Scientist: The target is a winged helix-turn-helix domain-containing protein from Solirubrobacterales: MTVPTDAESPYGRPARDRTVLQALVDEPGATLEQLAAATGIAARVLAPTLWRLEEERRVVHEAHRWFATEE

The starting nanobody, numbered sequentially, is: QVQLVESGGGLVQAGGTLKLSCAASGSISIILLMAWYRQAPGKQRELVASIIRRGSTYYADSVKGRFTISKDNAENTLYLRMNSLKPEDTAVYYCKAILFGGGGREDYWGQGTQVTVSS

Folding the sequences together gives this model.
């Protein structure tokens, strides 16, 4: 069995980041659950992605809701 | 150091309208998000509405269609226009700002303005 997508897709993280950011542009204030439903990305992958994007100042969270900063 | 000062609260009859203002001043770096929260006696503080730097908005279901959040970037002022007010909207309303400064995320709160809606 081959290794999962990250090992086989050098573009996985950038495409995922763009997908998450676009979902937040489309629905500002989405919860983690709403983002998982909207993007098809599992919550266990989304959570660390969102926290990393916040460290990069590309999103901010408030009251369990996420917002793109559009920087 | 950022200071937030709310104004515009007061007593109004049910069905009425109020406009709240929140003026931000001080050493303002980049404001990423501004929001209105409210807290009724005996209840937890809850998010009412927010607006991000580029203008996209969020509203809690309980106020959607009745309240409008907006901002004036030139004056660093946040507004909340509240229409069709109900007694259930009675609360202290707080302004919040989230900035990124040199040390990362910084959260600032105002001291609040009372809104009382009589039946």
């Amino acid at each position: 069995m081959t290794v999962p997508t990250d090992a086989e897709s050098p573009y996985g993280r950038p495409a995922r980041d763009r997908t998450v950011l676009q979902a937040l542009v489309d629905e500002p204030g989405a919860t983690l659950e709403q983002l998982a439903a909207a993007t098809g990305i599992a919550a266990r992958v989304l959570a660390p992605t969102l926290w990393r994007l916040e460290e990069e100042r590309r999103v901010v969270h408030e009251a369990h809701r996420w917002f793109a900063t559009e920087e | 150091q950022v200071q937030l000062v709310e104004s515009g609260g007061g007593l109004v009859q049910a069905g009425g309208t109020l406009k709240l203002s929140c003026a931000a001043s001080g050493s303002i770096s980049i404001i990423l998000l501004m929001a209105w929260y409210r807290q009724a006696p005996g209840k937890q503080r809850e998010l009412v509405a927010s607006i991000i730097r580029r203008g996209s908005t969020y509203y809690a279901d309980s106020v959607k269609g009745r309240f409008t959040i907006s901002k004036d970037n030139a004056e660093n002022t946040l507004y909340l226009r509240m229409n069709s007010l109900k007694p259930e909207d009675t609360a202290v309303y707080y302004c919040k700002a989230i900035l990124f400064g040199g040390g990362g995320r910084e959260d600032y709160w105002g001291q609040g303005t009372q809104v009382t809606v009589s039946s």

Colleague: All structures and binding effects here are computed predictions, not measurements.

Scientist: Take the nanobody mutations L32→V/F100→Y. L32 in CDR1 has no steady contact; F100 in CDR3 rests against target R57. Is this mutant predicted to bind worse than the start?

Colleague: No, better, and it becomes the incumbent. V32 grazes target T69, while Y100 keeps R57 and hydrogen-bonds to V59's backbone. Either mutation could be responsible.

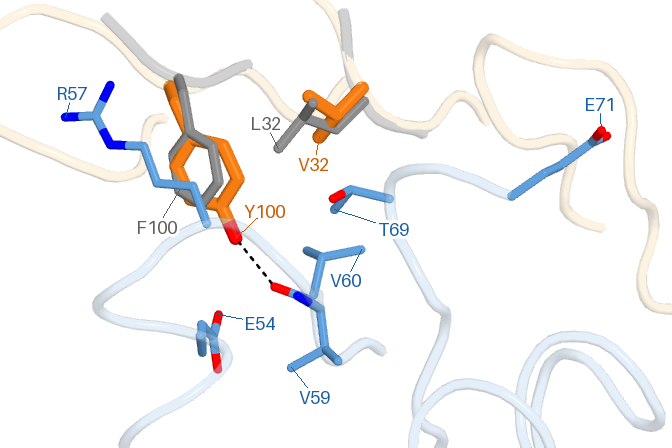
L32→V/F100→Y, with old side chains gray, new ones orange, and target residues including R57, V59 and T69 blue. Dashes in these pictures mark polar contacts in a single prediction; the text counts only contacts that most of the models share.

Scientist: In Y58→E/G101→R, CDR2's Y58 starts against target G29, R65 and F67, hydrogen-bonding to R65; G101's backbone bonds to target R57. A predicted gain or loss?

Colleague: Seemingly a large loss. R101 keeps the backbone bond, but E58 retains only target F67. Losing the ring's broad packing probably matters most.

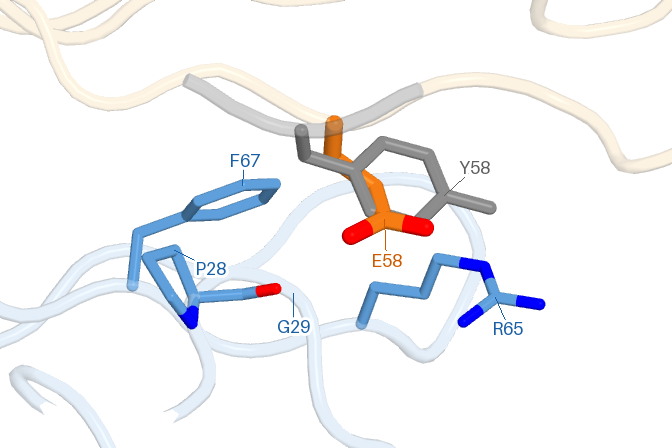
Y58→E beside target G29, R65 and F67.

Scientist: In I52→T/Y100→F, I52 in CDR2 touches target F67, and Y100 has its backbone bond to target V59. True or false: predicted binding is weaker than the incumbent's.

Colleague: False; it is modelled as tighter, and both mutations stay. T52 still touches target F67. F100 loses the V59 bond but contacts E54, R57 and V60, its backbone bonding to R57. Binder V32 also gains target V60, and S56 gains target P28, suggesting a better overall fit.

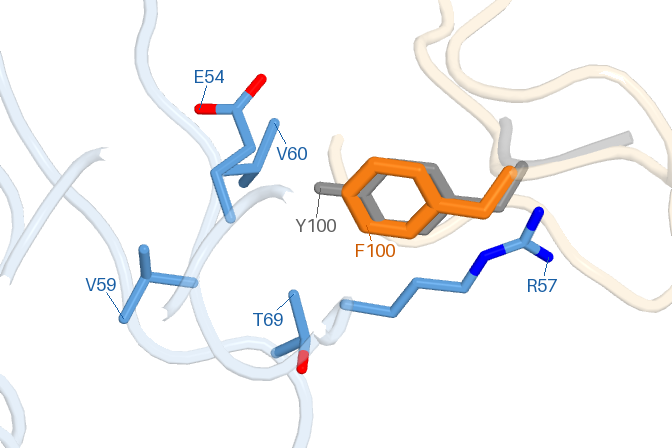
Y100→F beside target E54, R57, V59 and V60.

Scientist: Judge L99→I/G102→E in CDR3, where L99 has no steady contact and G102 grazes target R57. Does predicted binding drop?

Colleague: No, it holds steady, and the incumbent stays. Both positions remain peripheral, which may explain their tolerance, although binder L33 loses target V60.

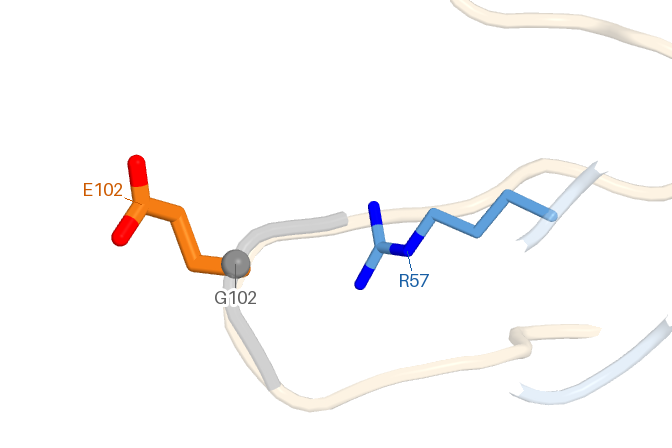
G102→E near target R57.

Scientist: R54→E/F100→Y changes a CDR2 arginine salt-bridged to target E70, and the ring against target E54, R57 and V60. Is predicted binding worse?

Colleague: Yes, it is worse. Binder E54 touches target E70 and bonds to its backbone, without the salt bridge. Y100 bonds to target E54 and V59's backbone but leaves V60. Placing an acid beside E70 plausibly causes repulsion.

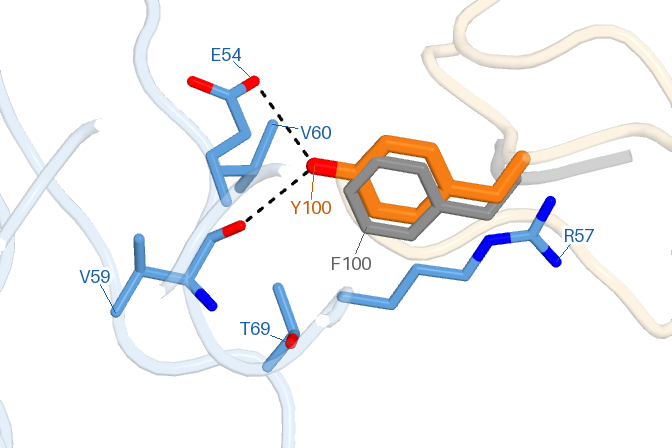
F100→Y beside target E54, R57, V59 and V60.

Scientist: In L33→A/R53→Q, CDR1's L33 lies against target V60, E62 and F67, while CDR2's R53 brushes T69 and E70. Do the predictions suggest a gain or loss?

Colleague: Seemingly a loss. A33 only grazes target V60, Q53 has no steady contact, and binder R54 loses its salt bridge. Alanine probably leaves the hydrophobic strand surface underfilled, though its effect isn't isolated.

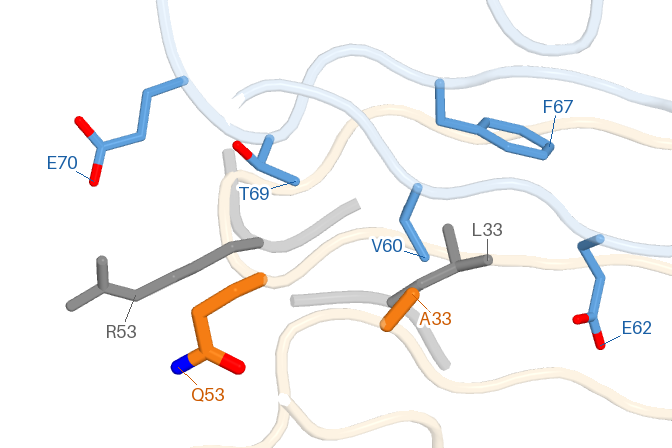
L33→A/R53→Q beside target V60, E62, F67 and E70.

Scientist: For S56→N/G101→S, CDR2's S56 touches target P28, and G101's backbone bonds to target R57. True or false: modelled binding weakens.

Colleague: False; it is predicted to be roughly equal, so neither is kept. Both contacts survive, and binder R54's salt bridge disappears at no evident cost.

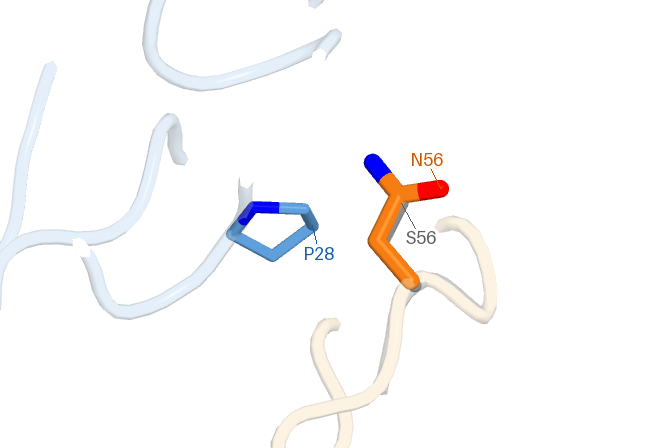
S56→N beside target P28.

Scientist: Judge I30→A/S56→R. I30 in CDR1 has no steady partner, and S56 touches target P28. Does predicted binding drop?

Colleague: No, it climbs, making this the incumbent. A30 remains unengaged, while R56 spans target V25, P28 and E71 and bonds to E71's backbone. Binder R54 gains E71 contact but loses its E70 salt bridge. Arginine's reach is the likely benefit, though A30 may contribute.

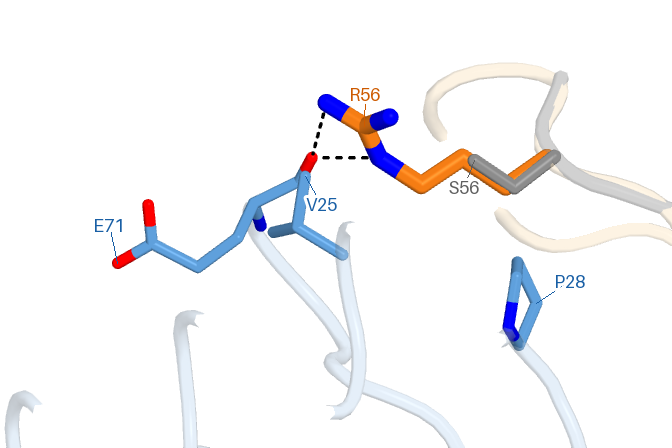
S56→R beside target V25, P28 and E71.

Scientist: G101→L/G104→E replaces CDR3 glycines: G101 bonds to target R57, and G104 skims it. Is this mutant expected to bind worse?

Colleague: No, it is equivalent, and the incumbent stays. E104 still skims target R57, while L101 loses the backbone bond, suggesting that bond is dispensable.

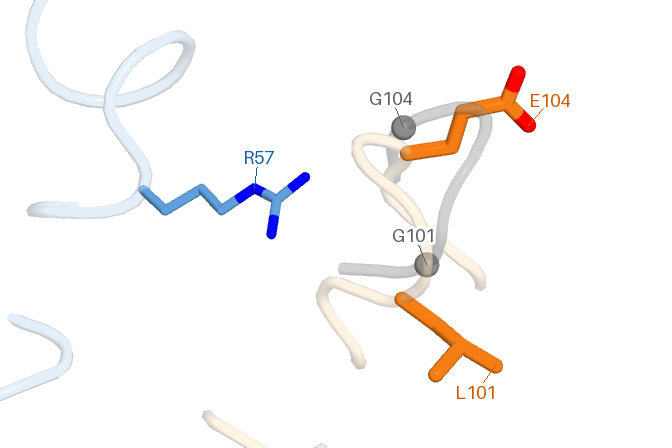
G101→L/G104→E near target R57.

Scientist: Consider R53→Y/I98→P. In the incumbent, R53 forms a salt bridge with target E70, and CDR3's I98 rests on target V60 and E62. A predicted gain or loss?

Colleague: Seemingly a loss. P98 keeps its partners, but Y53 has no steady contact. Binder R56 loses target E71, and framework Y37 stops packing against target E62. The lost charge or proline's backbone constraint could explain it.

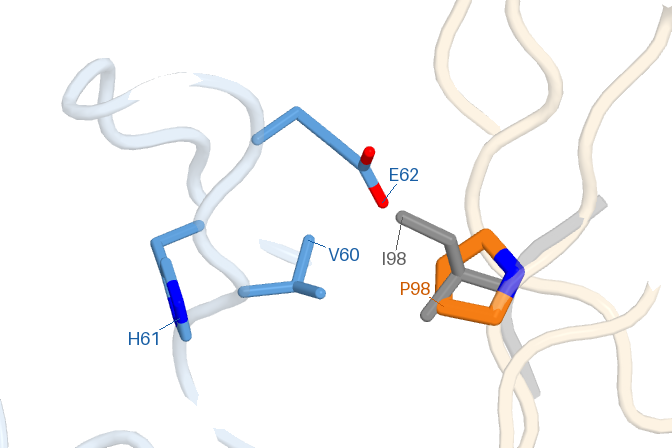
I98→P beside target V60, H61 and E62.

Scientist: Y58→F/F100→Y alters the ring against target G29, R65 and F67, and the one against E54, R57 and V60. True or false: predicted binding is less tight.

Colleague: False; it comes out roughly equal, and neither is kept. F58 preserves the packing without the hydrogen bond to target R65, so the ring probably matters more than the hydroxyl. Y100 trades target E54 contact for a bond to V59's backbone.

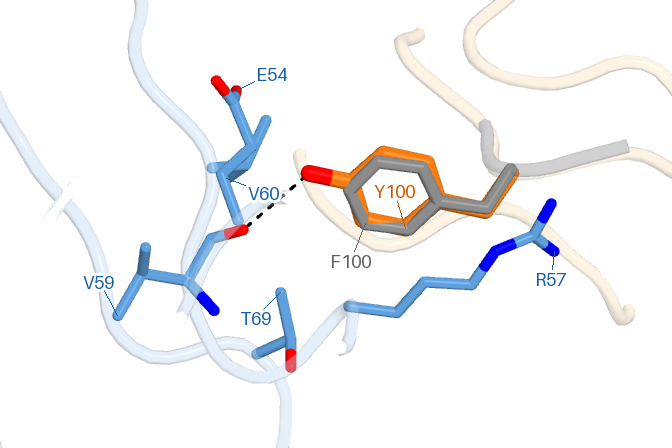
F100→Y beside target E54, R57, V59 and V60.

Scientist: Judge R53→Y/I98→A, again replacing the partner of target E70 and the side chain on target V60 and E62. Does computed binding drop?

Colleague: Yes, it drops. Y53 loses the salt bridge, and A98 merely brushes target E62. Reduced packing may hurt, but this and the proline mutant share R53→Y, so position 98 cannot be blamed separately.

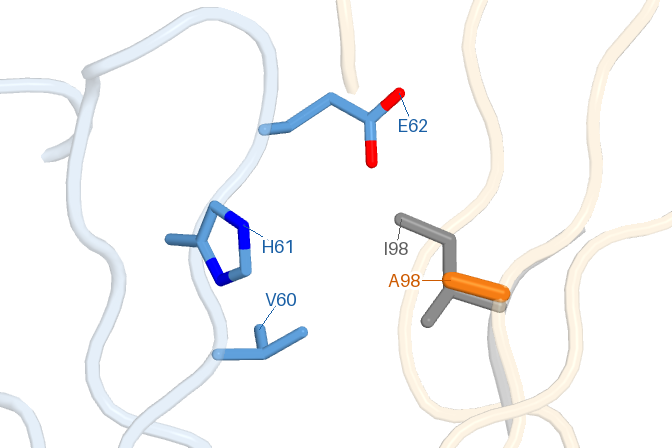
I98→A beside target V60, H61 and E62.

Scientist: Y58→N/I98→R replaces the ring on target G29, R65 and F67, and the isoleucine on V60 and E62. Is predicted binding worse?

Colleague: Yes, far worse. N58 holds only target R65. R98 touches target V60, bonds to H61's backbone and salt-bridges E62, but binder V32, L33 and S50 each lose packing. The new polar contacts apparently cannot offset the lost surface fit.

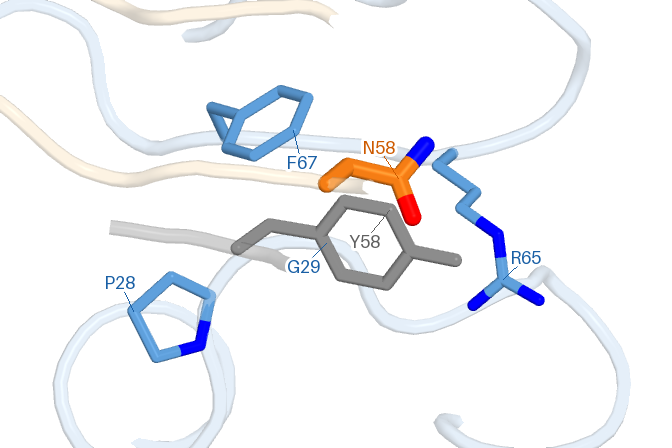
Y58→N beside target G29, R65 and F67.

Scientist: In F100→Y/G101→R, F100 contacts target E54, R57 and V60, and G101's backbone bonds to R57. A gain or loss in the predictions?

Colleague: Seemingly neither, so the incumbent stays. Y100 touches target R57, V60 and T69 and bonds to V59's backbone; R101 keeps its backbone bond. Tolerance of R101 here points to Y58→E as the cause of that earlier large loss.

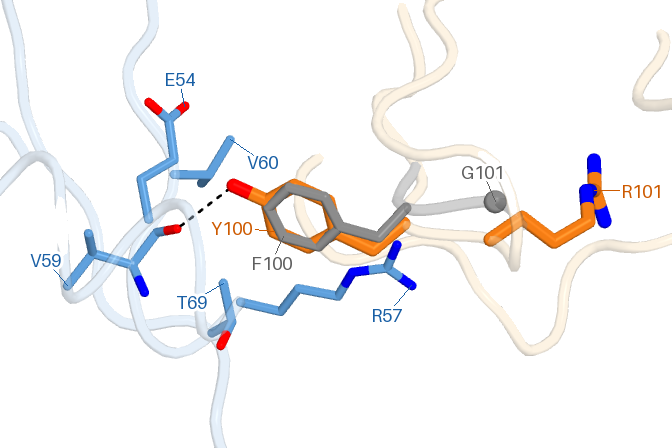
F100→Y/G101→R beside target R57, V59, V60 and T69.

Scientist: For V32→N/G102→W, V32 sits against target V60 and T69, while G102 grazes target R57. True or false: predicted binding weakens.

Colleague: True, it is modelled as less tight. N32 keeps only target T69, W102 still just grazes R57, and binder R53 loses its salt bridge. A polar amide probably suits the V60 patch poorly, though tryptophan's bulk may also matter.

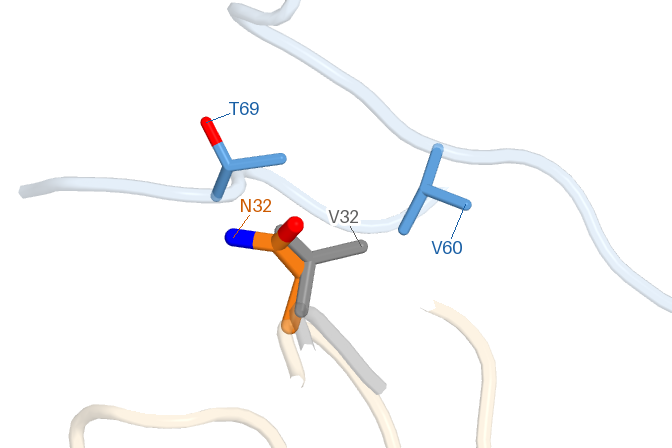
V32→N beside target V60 and T69.

Scientist: Judge L33→M/R56→W. L33 touches target V60, E62 and F67; R56 reaches target V25, P28 and E71. Does predicted binding drop?

Colleague: Yes, it drops. M33 keeps its partners. W56 covers target V25, P28, A68 and E70 but loses the E71 bond, while binder V32 and F100 leave target V60. Disturbed packing or the loss of positive charge near the acidic tail could be responsible.

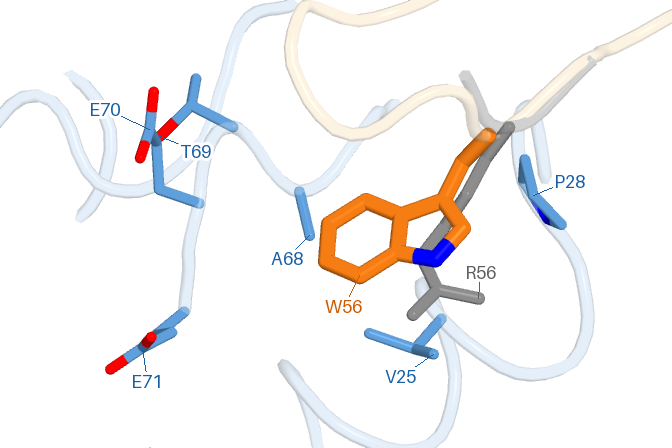
R56→W beside target V25, P28, A68, E70 and E71.

Scientist: Which design is best overall?

Colleague: The one carrying I30→A/L32→V/I52→T/S56→R, with F100 restored. It has a confidently modelled interface and is predicted to bind far better than the start: QVQLVESGGGLVQAGGTLKLSCAASGSISAIVLMAWYRQAPGKQRELVASITRRGRTYYADSVKGRFTISKDNAENTLYLRMNSLKPEDTAVYYCKAILFGGGGREDYWGQGTQVTVSS

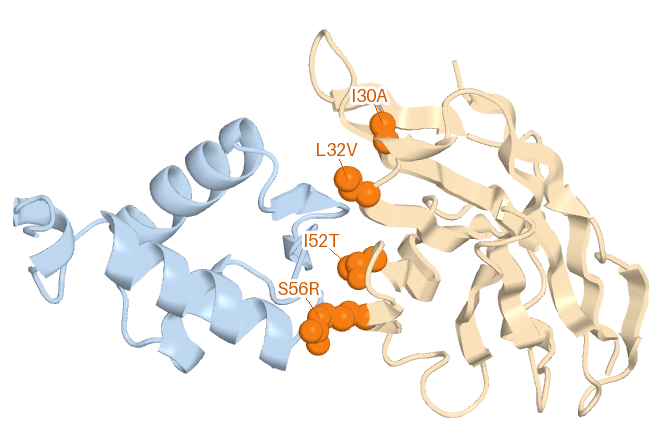
The final complex, with the target pale blue, the binder pale orange and side chains differing from the start as orange spheres.

Scientist: What does this target want from a binder?

Colleague: The predictions favor hydrophobic cover over target V60 and F67, from binder V32, L33 and I98, with T52 alongside. They favor aromatic rings at binder 58 and 100, where tyrosine and phenylalanine both appear acceptable, and arginines at 53, 54 and 56 facing the target's acidic E70 and E71. Binder Y37, K96 and R105 supply polar partners for target E62, though no mutant tests them.

The CDR3 glycines at 101, 102 and 104 tolerate several substitutions without predicted gain. Since the mutations come in pairs, individual effects remain inferences, but the predictions argue against shrinking 33 or 98, making 32 polar, removing the CDR2 arginines and, above all, losing the ring at 58.